User: My target is a heavy metal transport/detoxification protein from Thermotogae: MKIWIDGMSCEHCRKRVERQLEMLEEVRKVSVDLDSGIAFLSGAGLTPDRIVEAIKNAGYEVKEIEED

My starting binder is a nanobody: QVQLQESGGGLVQAGGSLRLSCAASGRTLSFFNVGWFRQAPGKEREFVAAILAVRNPTKYVDSVKGRFTISRDNSKNTVYLEMNSLKPEDTAVYYCGARRYTKDVSEVETRYDYWGQGTQVTVSS

A model of the two together, with the target as the first chain:
Amino acid sequence: MKIWIDGMSCEHCRKRVERQLEMLEEVRKVSVDLDSGIAFLSGAGLTPDRIVEAIKNAGYEVKEIEED
Amino acid sequence: QVQLQESGGGLVQAGGSLRLSCAASGRTLSFFNVGWFRQAPGKEREFVAAILAVRNPTKYVDSVKGRFTISRDNSKNTVYLEMNSLKPEDTAVYYCGARRYTKDVSEVETRYDYWGQGTQVTVSS
Repeated sequence: MKIWIDGMSCEHCRKRVERQLEMLEEVRKVSVDLDSGIAFLSGAGLTPDRIVEAIKNAGYEVKEIEED
Repeated sequence: QVQLQESGGGLVQAGGSLRLSCAASGRTLSFFNVGWFRQAPGKEREFVAAILAVRNPTKYVDSVKGRFTISRDNSKNTVYLEMNSLKPEDTAVYYCGARRYTKDVSEVETRYDYWGQGTQVTVSS
């Protein structure tokens, strides 16, 4: 799954997003690429509402979500 | 890939109601924005309604506002278009299209990546 994130410009930003996504029990793996602004994640029972909420709690906005 | 199948079309008298279904297989619609479009003979496919994946915001073309309702049921992997107070001008083949979630509604058919085969709606006077 790919998640395009607006406003993430620093290493602390990347770590905050990573931490918030990792707190979701349905998430297995997270990799956040700062240069592209894309979070890559895998898991089971993922929902768009919870992903968007986690990224908003980190202080950022979701532009797009591509499942797979 | 996601496969889409429209159903629920048919012949109805003016003032009547129909509910269209857009059922998905191969993948869940829960991460997709879904739009309904329609095409009358000799015309271009036009936007009718859309529903976004996150929190289900909706948008309608002005000519159907107050008469049509789009909704999503993720447990059935299906999006619906409830059509009330139907008019002969609503006669068309209705298509559902899907695209990956974006924050903004798209009324442009080329922005949708997956399409059903369509269902015919005919409204007689």

Where do they meet?

Advisor: The nanobody covers a target helix bearing P48, D49, I51 and V52, the strand from V62 to E66, and nearby M1, L46, T47, E67 and D68. Its CDR1 loop reaches between helix and strand, CDR2 meets the helix, and CDR3 runs along the strand. Numbering is sequential along each chain and follows no antibody scheme. All structures and binding effects here are computed, not measured.

User: Binder F31, in CDR1, rests against target M1, L46, T47, P48, I51, I65 and E67. Is F31G predicted to strengthen or weaken binding?

Advisor: It is predicted to weaken it greatly, and no reliable binding arrangement emerges. Glycine has no side chain, so it probably leaves this largely hydrophobic pocket empty.

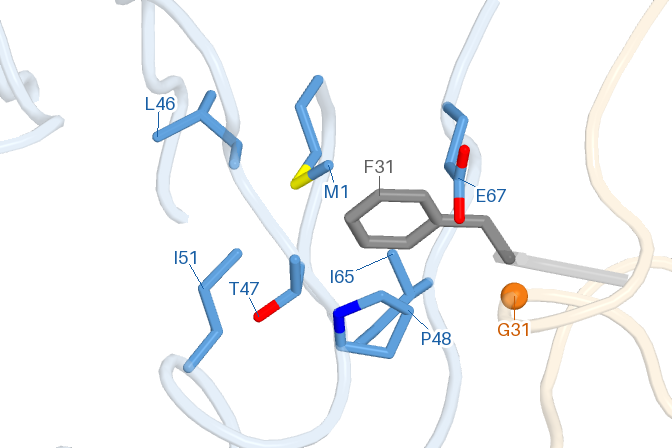
F31G with target M1, L46, T47, P48, I51, I65 and E67, showing the old residue in gray, the new in orange and the target's in blue. Dashes in these pictures mark polar contacts in a single prediction; the text follows the consensus of the predictions, so the two can differ.

User: My colleague thinks F31A, in the same pocket, binds more poorly than the parent sequence. Is that true?

Advisor: Yes, predicted binding is far poorer, and the binder's placement is uncertain. Alanine is nonpolar, but its methyl group likely falls short of the surfaces the ring reaches.

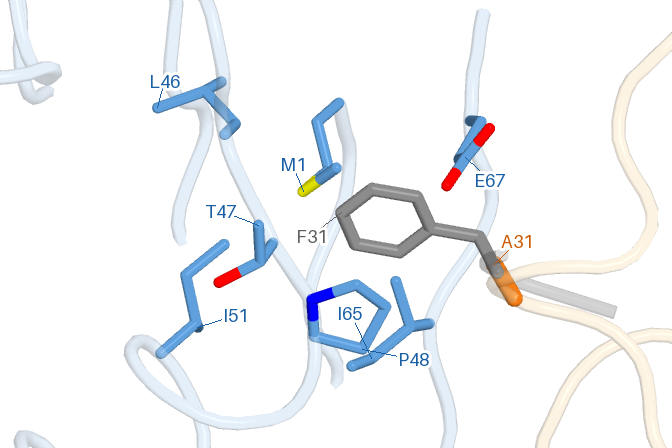
F31A with target M1, L46, T47, P48, I51, I65 and E67.

User: Which direction does affinity move when F31N replaces that ring with an amide?

Advisor: Downward, in the prediction. The complex is too uncertain to assign contacts, but a small polar group is presumably a poor partner for the target's leucine, isoleucines and proline.

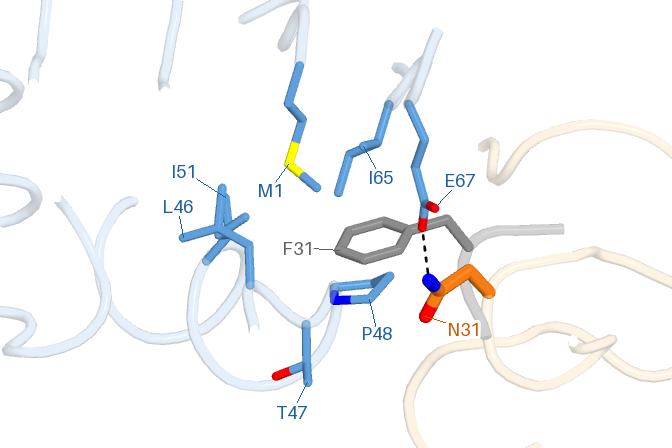
F31N with target M1, L46, T47, P48, I51, I65 and E67.

User: Would F31Q, offering that pocket a longer amide, bind better or worse than the parent sequence?

Advisor: Much worse, as modelled, again without a dependable placement. Extra reach apparently cannot substitute for a broad hydrophobic face.

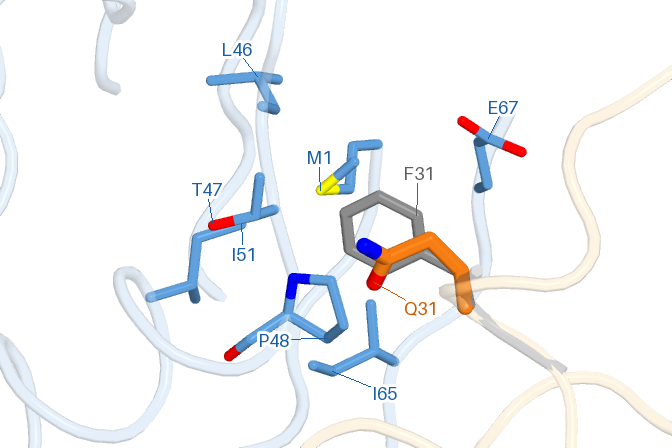
F31Q laid onto the parent's pose, with target M1, L46, T47, P48, I51, I65 and E67.

User: Binder R100, in CDR3, forms salt bridges with target E64 and E66 and leans on E66. Should R100I go into affinity maturation?

Advisor: No; it is predicted to undermine binding severely, and its contacts cannot be read with confidence. Isoleucine gives up the charge, and its short, branched shape may offer nothing in return.

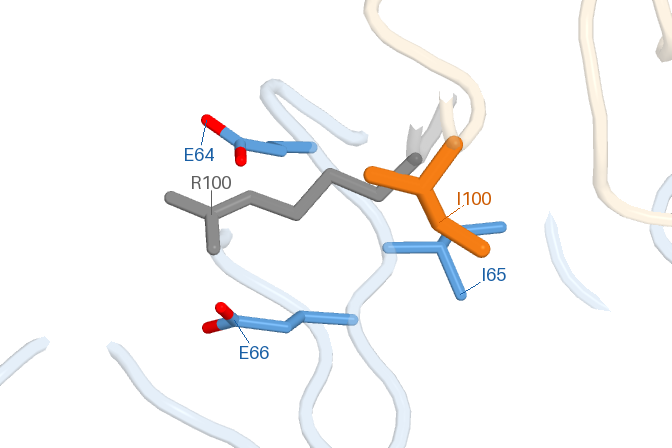
R100I with target E64, I65 and E66.

User: Back at binder F31, in the pocket around target P48, I51 and I65, does F31W strengthen or weaken binding?

Advisor: Neither; predicted binding stays about the same, so the parent sequence keeps F31. Tryptophan touches the same target residues, though binder R27 loses its hydrogen bond to the backbone of target E67. The pocket seems to need a large aromatic side chain and to accept either of these.

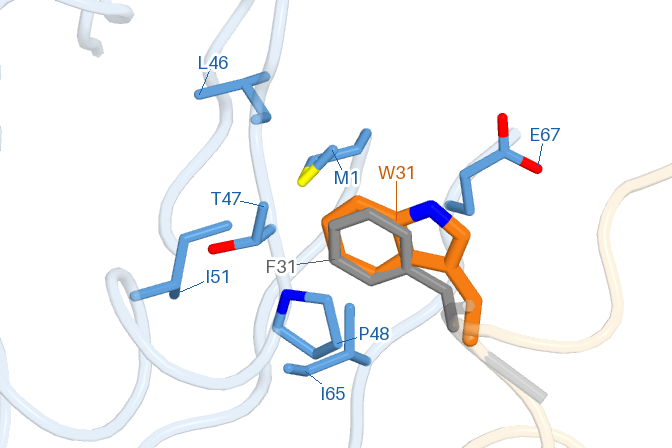
F31W with target M1, L46, T47, P48, I51, I65 and E67.

User: Binder V54, in CDR2, sits against P48 and V52 of the target helix. My colleague expects V54L to bind more poorly. Do you agree?

Advisor: Yes, it is predicted to bind more weakly. Leucine keeps target V52 but trades P48 for D49. The longer side chain may fit less snugly, placing nonpolar atoms beside an acidic residue.

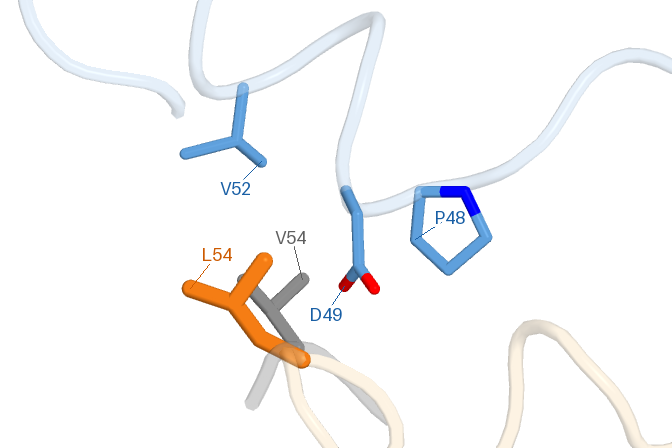
V54L with target P48, D49 and V52.

User: Binder Y101, in CDR3, contacts target V62 and I65 and shares a backbone hydrogen bond with I65. Which way does affinity move with Y101I?

Advisor: Predicted affinity falls. Isoleucine keeps the backbone bond and the I65 contact, but touches target P48 instead of V62, while binder V54 loses P48. Backbone pairing alone seems insufficient; the ring probably covers the strand better.

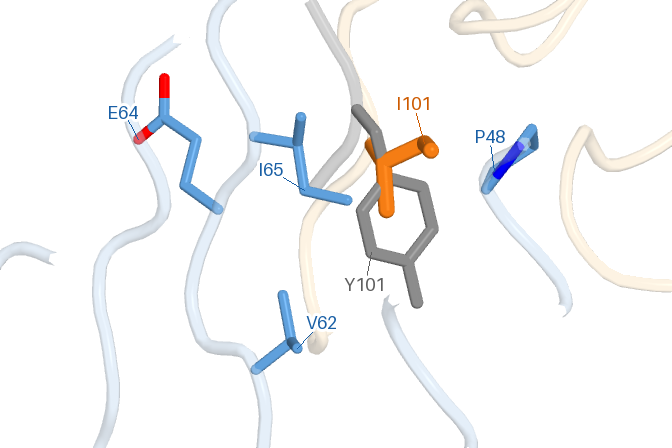
Y101I with target P48, V62, E64 and I65.

User: Binder S30, in CDR1, only grazes target P48. Would S30L bind better or worse than the parent sequence?

Advisor: Better, by prediction, so S30L joins the parent sequence. Leucine settles against P48, likely turning a marginal touch into useful hydrophobic contact with the proline ring.

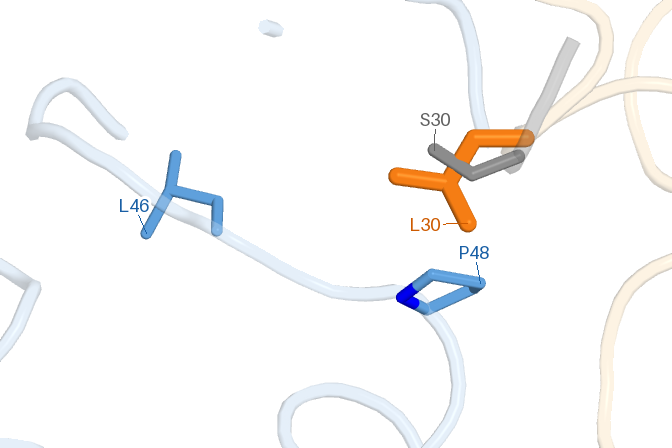
S30L with target L46 and P48.

User: Binder T28, also in CDR1, makes only faint contact with target E67. Should T28Y go into affinity maturation?

Advisor: No; computed binding drops sharply, with no trustworthy arrangement of the complex. A bulky ring might crowd or reshape the loop, but there are no contacts to confirm that.

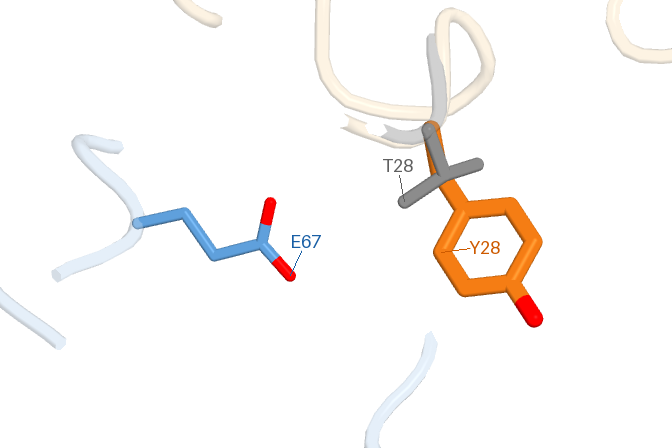
T28Y laid onto the parent's pose, with target E67.

User: Y101R replaces the binder ring that lies on target V62 and I65. Is it predicted to strengthen or weaken binding?

Advisor: It is predicted to weaken it greatly, leaving the binder's position unresolved. Despite the glutamates nearby, this spot is nonpolar, and it appears to suit tyrosine better than either a charged chain or the smaller isoleucine.

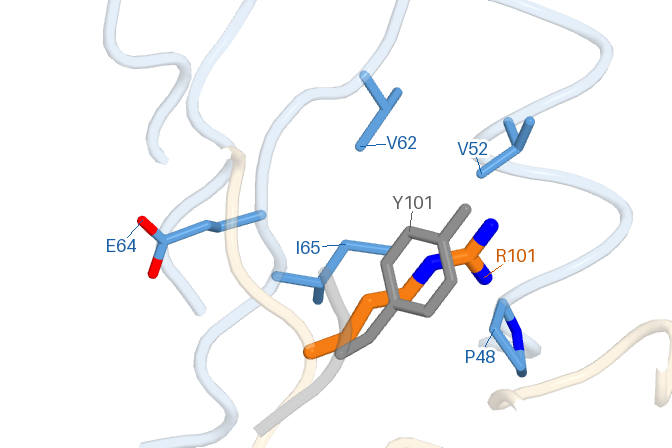
Y101R laid onto the parent's pose, with target P48, V52, V62, E64 and I65.

User: Binder A53, in CDR2, just brushes target P48 and D49. Does A53H bind more poorly, as my colleague thinks?

Advisor: Yes, far more poorly in the prediction, and no convincing placement emerges. There may be too little room for histidine beside the helix. A light contact need not mean there is space to fill.

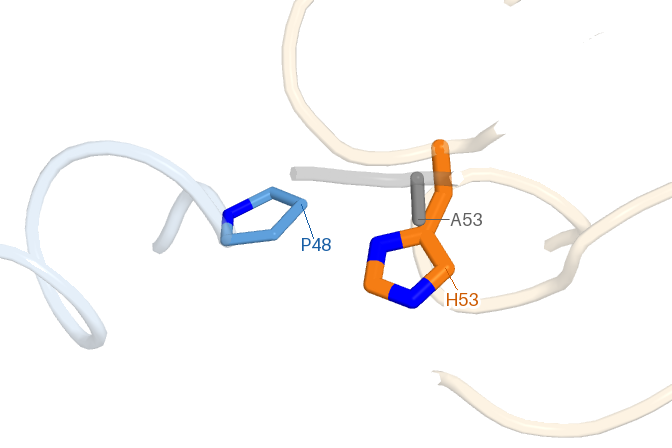
A53H with target P48.

User: Binder L30 now rests on target P48. Where does affinity go with L30Y?

Advisor: Steeply downward, as computed. Tyrosine touches target T47 as well as P48, so the contacts alone do not explain the loss. Its large, rigid ring may be harder to accommodate than leucine.

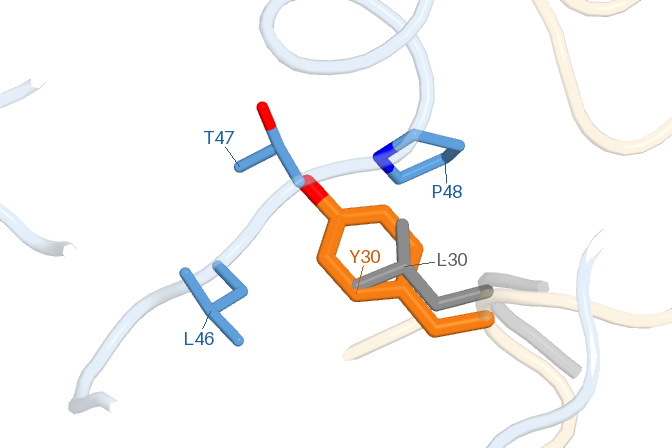
L30Y with target L46, T47 and P48.

User: Would L30R, at that same contact with target P48, bind better or worse than the parent sequence?

Advisor: It is expected to bind worse, so L30 stays. Arginine still reaches P48, but a flexible, charged chain probably matches the proline less well than a compact hydrophobic one.

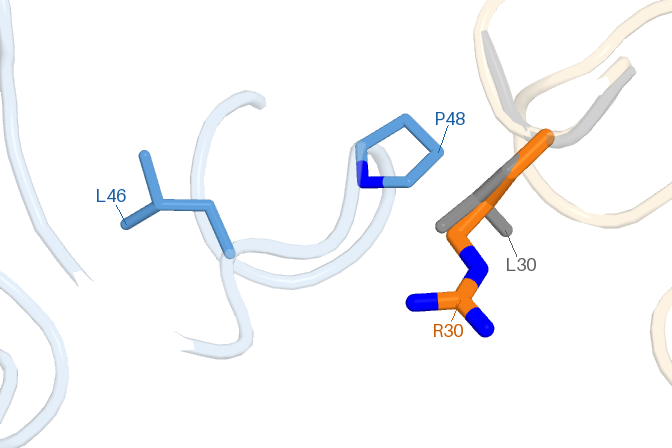
L30R with target L46 and P48.

User: Binder K103, in CDR3, shares a backbone hydrogen bond with target K63. Should K103N go into affinity maturation?

Advisor: Yes; it is predicted to boost binding, and the parent sequence now carries it alongside S30L. Asparagine keeps the backbone pairing, nestles against K63 and adds a hydrogen bond to the backbone of target V62. The short amide seems well sized to secure the strand, and removing a positive charge near K63 may also help.

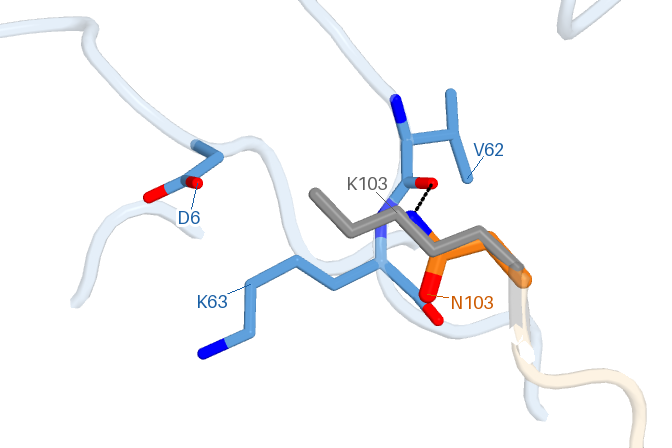
K103N with target D6, V62 and K63.

User: Binder N33, in CDR1, has no consistent contact with the target. Does N33S strengthen or weaken binding?

Advisor: It weakens predicted binding, although serine makes no lasting contact either. Elsewhere, binder T102 loses its contact with target E64, and binder E107 comes close to that same negatively charged residue. The effect is probably indirect, with N33 helping to position CDR3.

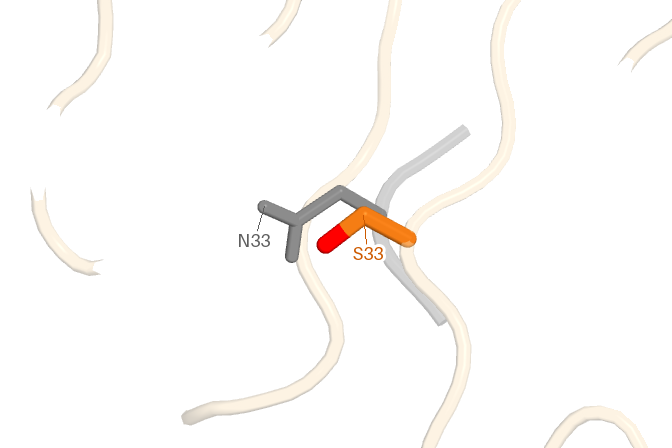
N33S, with no target residue close enough to be drawn.

User: Binder R100 lies against target E64 and E66, forming salt bridges with both. My colleague thinks R100Y binds more poorly. What is your view?

Advisor: The variant is predicted to bind more strongly, so R100Y enters the parent sequence. Tyrosine gives up the salt bridges and lies against target E66 and E67. Binder R27 gains a hydrogen bond to the backbone of target D68, and binder Y101, which by now touches target E64, shifts back to V62.

Positive charge is apparently dispensable here. Given the result with isoleucine, the position may need a long side chain with a flat end, which arginine and tyrosine both offer.

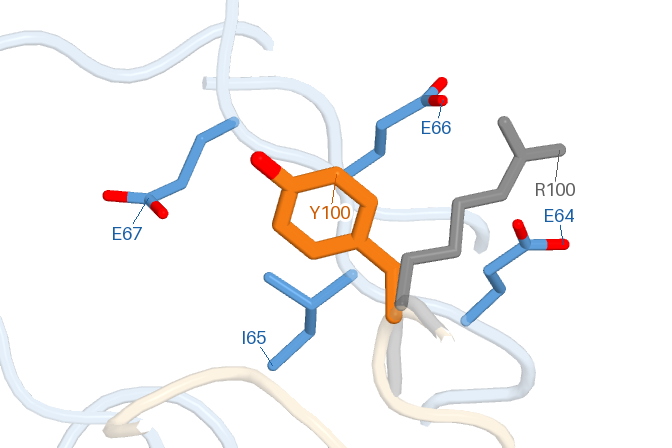
R100Y with target E64, I65, E66 and E67.

User: In this parent sequence, binder F31 still contacts target M1, L46, T47, P48, I51, I65 and E67. Which direction does affinity move with F31N now?

Advisor: Far downward, by prediction. Asparagine retains only target P48. Binder L30 loses P48, R27 loses its bond to target D68, V54 trades target V52 for D49, and Y100 picks up target P48 and I65. The interface seems to rearrange around the vacated pocket without making up for the missing ring.

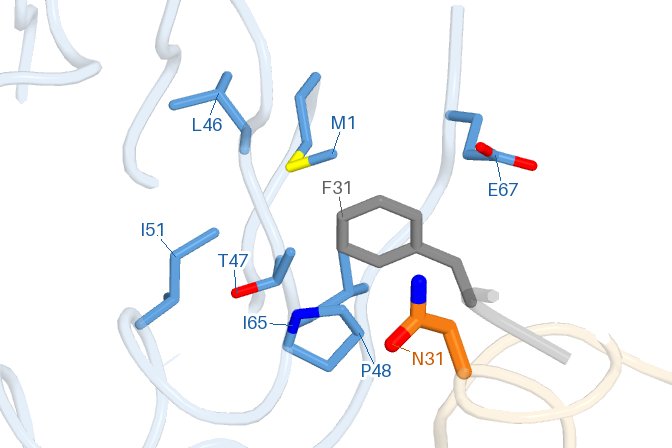
F31N in the updated parent, with target M1, L46, T47, P48, I51, I65 and E67.

User: Which design comes out best overall?

Advisor: The one carrying the mutations S30L, K103N and R100Y. Its interface is modelled with confidence, and it is predicted to bind far better than the starting nanobody.

Its sequence is: QVQLQESGGGLVQAGGSLRLSCAASGRTLLFFNVGWFRQAPGKEREFVAAILAVRNPTKYVDSVKGRFTISRDNSKNTVYLEMNSLKPEDTAVYYCGARYYTNDVSEVETRYDYWGQGTQVTVSS

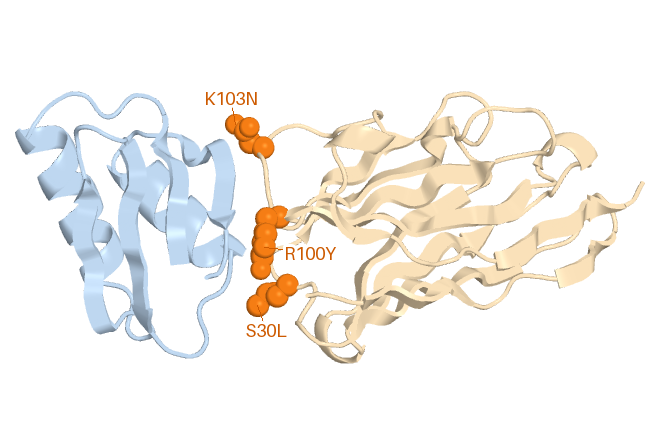
The whole final complex, with the target in pale blue, the binder in pale orange and the side chains changed by S30L, K103N and R100Y as orange spheres.

User: What does this target want from a binder?

Advisor: The predictions favor a large aromatic anchor at binder position 31, phenylalanine or tryptophan, in the pocket lined by target M1, L46, P48, I51 and I65. Around it they favor modest hydrophobic side chains, with binder L30 on target P48 and binder V54 on target P48 and V52.

Along the target strand, they favor backbone pairing supported by well-fitted side chains: binder Y101 over target V62 and I65, binder N103 bonding to the backbones of V62 and K63, and binder Y100 against E66 and E67. In the final model, binder R27 also forms a salt bridge with target E67, R55 bonds through its backbone to target D49, and T102 touches target E64, though no variant tests those positions.

The predictions argue against small or polar residues at binder position 31, tyrosine or arginine at 30, isoleucine at 100 or 101, and arginine at 101. They also disfavor the added bulk of T28Y, A53H and V54L, and favor keeping N33 over serine despite its lack of steady contact. Although the site is rich in acidic residues, it appears to reward close fit and backbone hydrogen bonds more than added positive charge.